Interviewer: The target is the copper chaperone PCu(A)C from Balneolaceae: MKYLYLLSFALLFAISCIGETEKNEPEITGDGVQIEGAWARPASEGRMSAAYFLISNFELESDTLVSVESDVAQLVEIHESYEREEGMMGMREVPQVEIPSQSTIRFQQGGLHIMLIQVTRTLADGDTFELTLNFSNSESQTIEVPVRL

The starting minibinder is: QRFFADDAGYGGYSLESMAEMMEERLRRLKAEGESRAELEEIIAIYLRSLVLSAREAGGELTEEEYQELRRRFERVL

Folding the sequences together gives this model.
């Protein structure tokens, strides 16, 4: 019986209700699957470039980036750079990328990126091009990608 | 072993590393039922891309190196 009263004191611990009456305001919210912060490196015609962005999934259901398309390059592939032995970098193809519910997946230098193989025109600082991102559970999205140094 | 300066923001990718990735992708596409004609087009794009990357890194693929890469990729067909 003595320990039941100690558990009653743990219910006073439910003063955590104080913390729950003051909700943290969501600073960043959204709907669906959103792509933000897109950019690409410059490249001369015929060379390779890479594009980067953030994908946020605000839905309750997981989604998957299944392909990326663009007329800016002959081939458009999802790649991941990774560290092999100390100081050496490898690169692998990633056929698709899961974007879990309520998560953000970062495409960034040294990690996941959109590889543009054999660009069809020179991409200079200030130019733009389009990428179409295809998802398993949501509609395809076409985004404008600025080229910058 | 040759090293490329890659526009992905990291230097130090080797010719061998890129060729390995390209081979693996070709095998995956074949296993998924990609046609021989489409695989041949991809191989041509890959080879041209490697030639241009070698030039950007301050070198050239020798004829022997080019033909070895071509045979390597074509073995997937």

All structures and binding outcomes here are computed predictions, not measurements.

What do the binder mutations Y13F and I42T do to the strength of the complex?

Designer: They are predicted to weaken it. In the binder's loop, F13 still lies against target M89, G90 and M91, but lacks the hydroxyl that hydrogen-bonds to S81. On helix 2, the smaller, polar T42 hardly reaches target L75. Either loss could matter, and the starting sequence remains the working design.

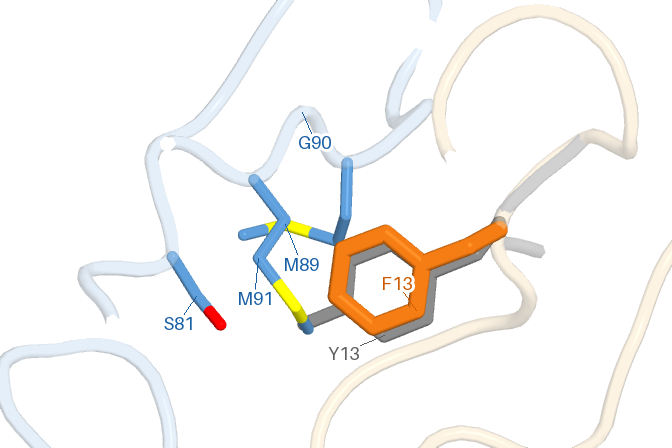
Y13F beside target S81, M89, G90 and M91, with the old side chain gray, the new one orange and target residues blue. The close-ups each come from a single predicted structure, whose polar contacts are dashed; some don't hold up in repeat predictions, and the text doesn't count them.

Interviewer: Would I45L and E56R hurt how this binder sticks?

Designer: Yes, they're predicted to hurt badly, so both helix 2 mutations are dropped. L45 keeps target Q74 and L75 but loses Q118. E56R replaces a salt bridge to target R47 with a likely repulsion between positive charges. A new contact from binder S49 to target M48 apparently cannot compensate.

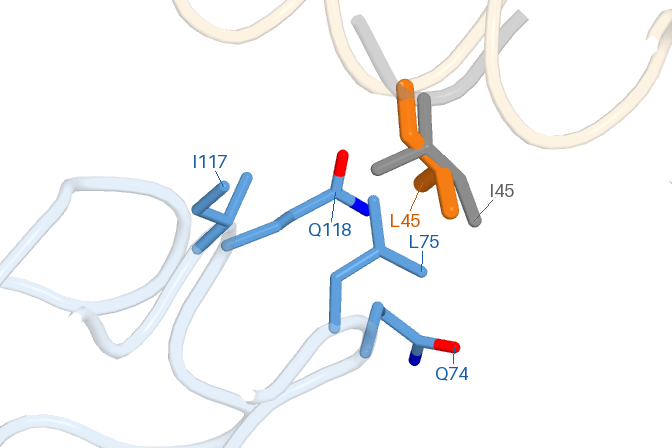
I45L with target Q74, L75, I117 and Q118.

Interviewer: What's the binding verdict on R25T with R48Y?

Designer: Unfavorable: much weaker predicted binding, and neither is kept. In the working design, R25 on helix 1 forms salt bridges with target E77 and E93, while R48 on helix 2 rests against target Q118. Threonine cannot replace that charge pairing, but the variant has no reliable placement on the target, so the cause is uncertain.

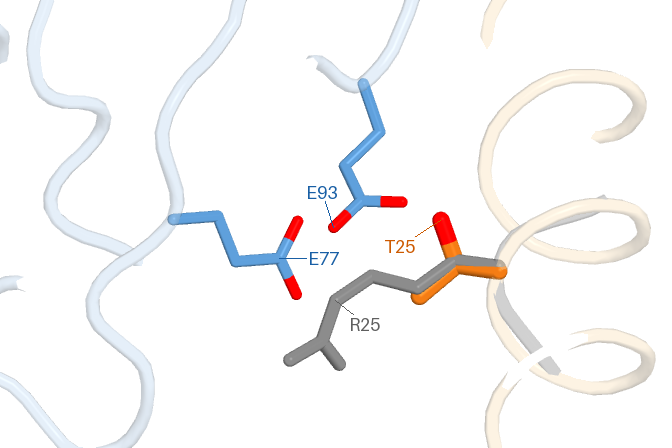
R25T laid onto the earlier design's pose, near target E77 and E93.

Interviewer: Would S35P with I42V be considered affinity-maturing?

Designer: No, the pair erodes predicted affinity and is discarded. Binder loop position 35 makes no lasting target contact with either residue, and V42 still meets target L75. A shorter side chain or a stiffer loop might cost something, but the contacts don't explain the decline.

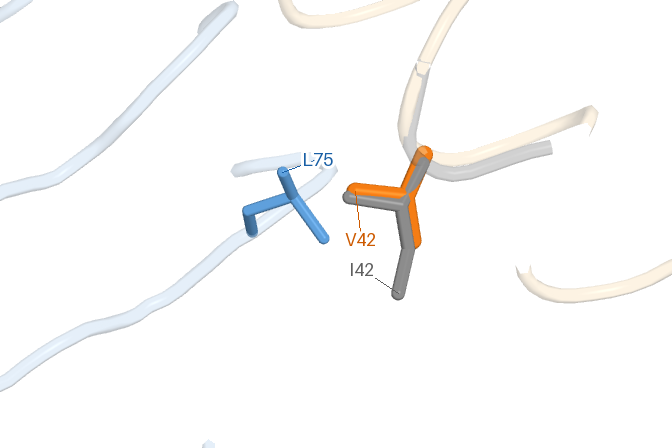
I42V next to target L75.

Interviewer: Hypothetically, would G12I and L52A make binding worse or better?

Designer: Better, by prediction, and both enter the working design. Binder G12 only grazes target M88 and M89, whereas I12 makes a backbone-to-backbone hydrogen bond with M89, perhaps because it steadies the loop. On helix 2, L52A trades packing against target G46 for a backbone hydrogen bond to R47. Binder D7 also stops packing against target R41. Neither mutation can be credited alone.

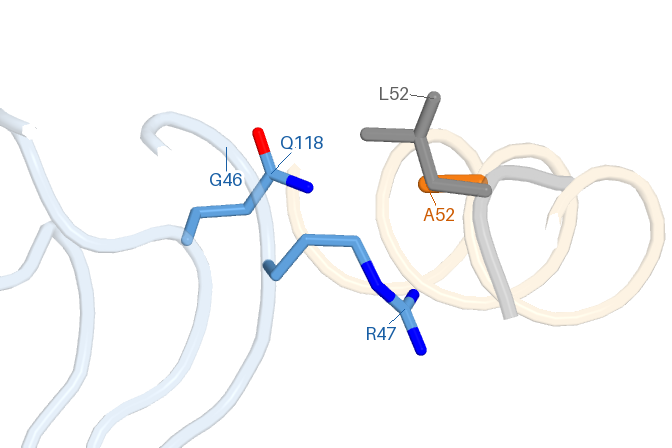
L52A with target G46, R47 and Q118.

Interviewer: Does binding rise after Y10D and E24A?

Designer: Yes, predicted binding rises, and both are carried forward. In the loop, D10 retains the tyrosine's contact with target Q109, adds packing against G110, and hydrogen-bonds to S81 and the G110 backbone. Position 24 on binder helix 1 has no stable target contact either way. A compact hydrogen-bond acceptor plausibly suits this polar patch, though its effect isn't isolated.

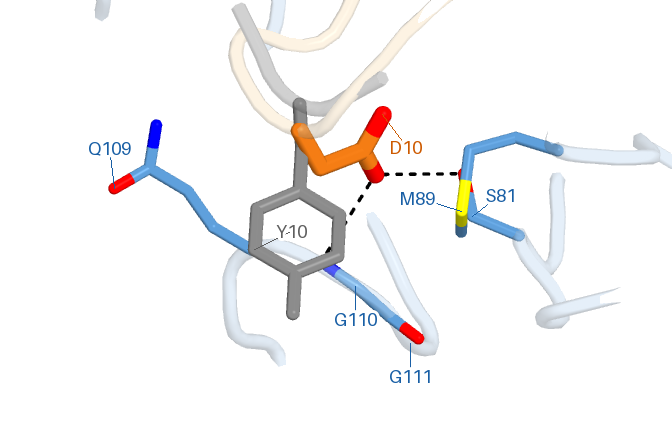
Y10D among target S81, M89, Q109, G110 and G111.

Interviewer: What does M21L do to the strength of the complex?

Designer: Nothing notable in the prediction. On helix 1, leucine covers target H79, M91 and R92 as methionine does, suggesting that a similar-sized hydrophobic residue suffices. A salt bridge appears between binder E20 and target R84 without evident benefit. The working design keeps M21.

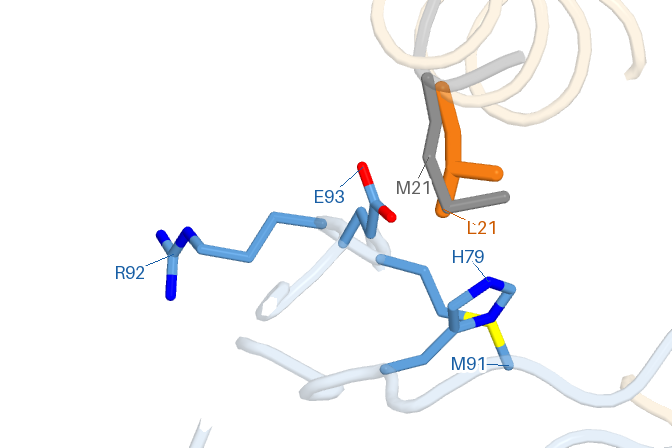
M21L against target H79, M91, R92 and E93.

Interviewer: Would Y13N and S17M hurt the binder's grip?

Designer: Yes, they're predicted to hurt, and neither stays. N13 gives up the hydrogen bond to target S81 and the ring's packing along M89 to M91, only brushing M91. M17 on helix 1 gains packing against target M89 and G90, but binder F3 loses target M88, and binder D10 stops packing against target Q109 and G110. The tyrosine may help seat the whole loop.

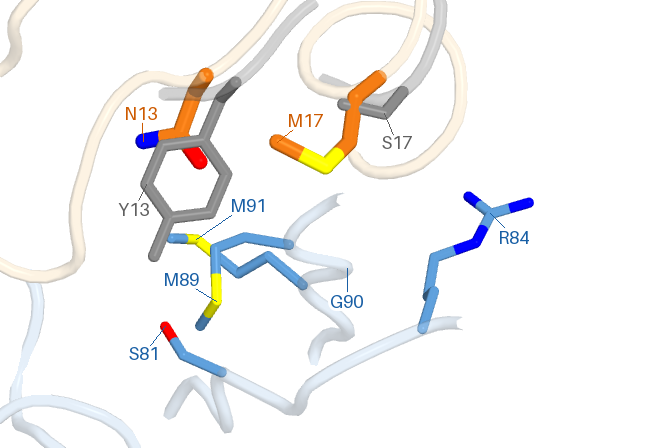
Y13N and S17M with target S81, R84, M89, G90 and M91.

Interviewer: What's the verdict on A8K with M21K?

Designer: Unfavorable: far weaker predicted binding, so the working design stands. Binder loop residue A8 nestles against target H113, its backbone hydrogen-bonded to Y52, while binder M21 covers target H79, M91 and R92. Long, charged lysines probably fit such packed sites poorly, but no dependable bound structure emerges to show it.

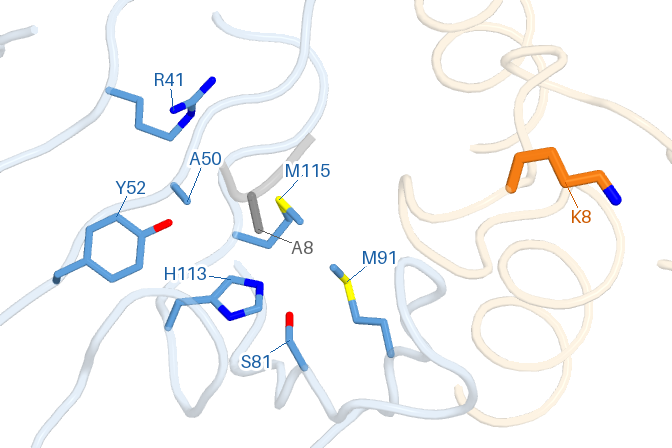
A8K laid onto the earlier design's pose, near target Y52, H113 and M115.

Interviewer: Would I12V count as affinity maturation?

Designer: No, computed affinity stays flat, and I12 is retained. Both residues lean on target M88 and form the backbone hydrogen bond with M89. Both are beta-branched, so isoleucine's extra carbon seems dispensable in this loop.

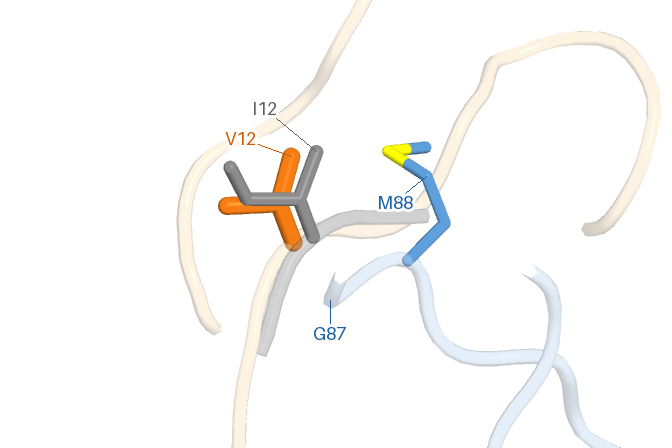
I12V beside target G87 and M88.

Interviewer: Would S53R make this binder worse or better at binding?

Designer: Neither, as modelled, so S53 stays. This helix 2 serine skims target R47 and M48, and arginine skims only M48. Elsewhere, binder A8 gains packing against target Q109 but loses its hydrogen bond to Y52, while binder D10 loses target S81 and Q109. The contacts don't reveal why those losses are tolerated.

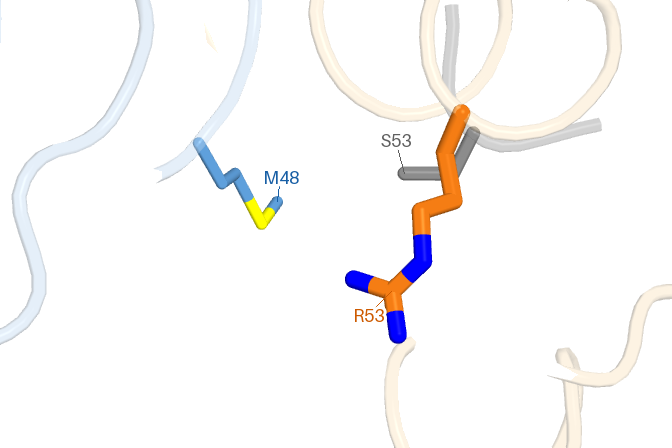
S53R near target M48.

Interviewer: Tell me whether binding rises after D7P.

Designer: Yes, it is predicted to rise, and P7 joins the working design. Where the aspartate simply rests on target M48, proline reaches M115 as well and makes a backbone hydrogen bond to target R41. Its nonpolar ring probably suits those methionines better than a charge does, and may hold the loop in shape. Binder E20 also pairs with target R84.

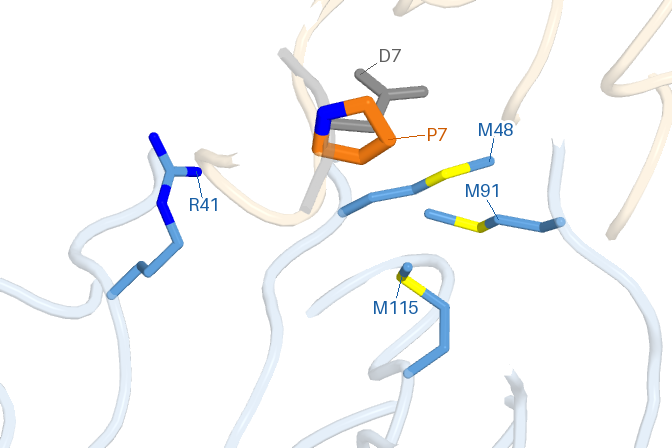
D7P with target R41, M48, M91 and M115.

Interviewer: What do R28K and E56T do to the complex's strength?

Designer: They weaken it in the prediction and are set aside. K28 on helix 1 keeps the salt bridge to target E93 but loses P95. T56 touches and hydrogen-bonds to target R47, but cannot form glutamate's salt bridge. Those losses seem to outweigh new contacts from binder Y46 to target I117 and binder R48 to target Q118.

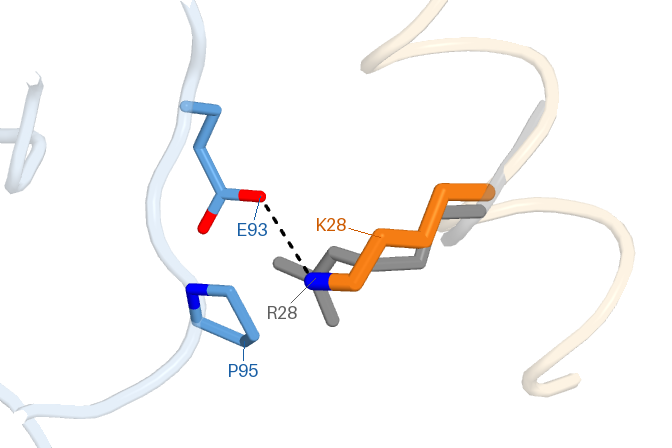
R28K beside target E93 and P95.

Interviewer: Would A8G with R28K hurt binding?

Designer: Yes, a large drop is predicted, so neither is adopted. G8 keeps the backbone hydrogen bonds to target Y52 and Q109 but has no methyl group to set against H113. Binder D6 and G9 lose their backbone hydrogen bonds to target R41 and Q109, respectively. K28 retains both target E93 and P95 here, which points toward a loosened loop, although A8G isn't tested alone.

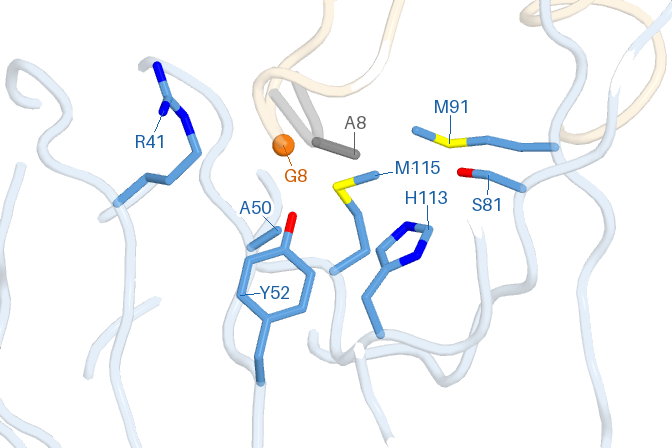
A8G near target R41, Y52, H113 and M115.

Interviewer: What's the binding verdict on G11I and I45V?

Designer: Unfavorable: binding is expected to be much weaker, and the working design is unchanged. I11 settles against target M89, which glycine scarcely reaches, and V45 still meets target Q74, L75 and Q118. Binder A8 gains contact with target R41, but binder D6, G9 and D10 lose hydrogen bonds to target R41, Q109 and S81, respectively. Glycine may permit a loop shape that isoleucine resists, and the shorter valine may also contribute.

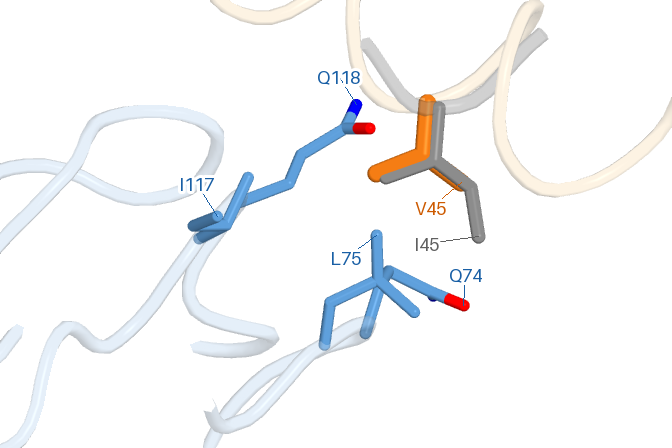
I45V with target Q74, L75, I117 and Q118.

Interviewer: Would I45H with Y46E be affinity-maturing?

Designer: No, predicted affinity erodes sharply, and both are rejected. On helix 2, I45 sits against target Q74, L75 and Q118, while Y46 covers target L75 and E77 and hydrogen-bonds to E77. The variant cannot be placed with confidence, but polar replacements would plausibly spoil the packing around L75, and glutamate could repel E77.

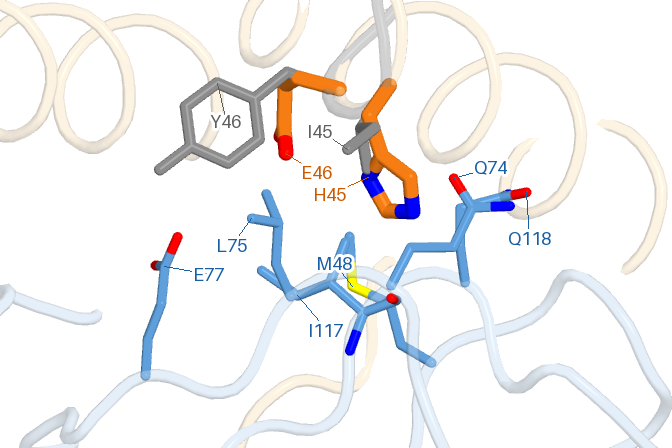
I45H and Y46E laid onto the earlier design's pose, near target Q74, L75, E77 and Q118.

Interviewer: Which design is best overall?

Designer: The one carrying D7P, Y10D, G12I, E24A and L52A. Its interface is confidently modelled, and its predicted binding is far better than at the start: QRFFADPAGDGIYSLESMAEMMEARLRRLKAEGESRAELEEIIAIYLRSLVASAREAGGELTEEEYQELRRRFERVL

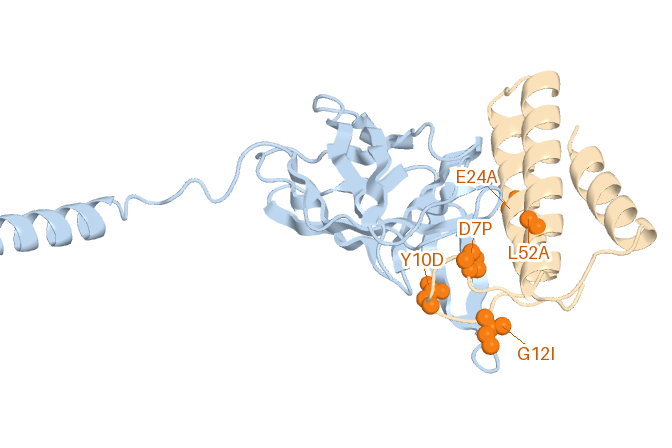
The final complex, with the target pale blue, the binder pale orange and side chains that differ from the start as orange spheres.

Interviewer: What does this target want from a binder?

Designer: The predictions favor a closely fitted binder loop: proline at 7 against target M48 and M115, alanine at 8 against H113, aspartate at 10 near S81 and G110, glycine at 11, isoleucine or valine at 12 beside M88, and tyrosine at 13 spanning S81 and M89 to M91.

On the helices, they favor methionine or leucine at 21 over target M91, and the hydrophobic bulk of binder I42, I45 and Y46 around target L75. Charges are best complementary, with binder R25 and R28 facing the target's E77 and E93 patch, and binder E56 facing target R47.

They disfavor designs that put charge into packed sites, trim the cluster around L75, remove those salt bridges or disturb the loop's shape. Most of these preferences come from paired mutations, so they are less certain than the predicted gain from proline at 7.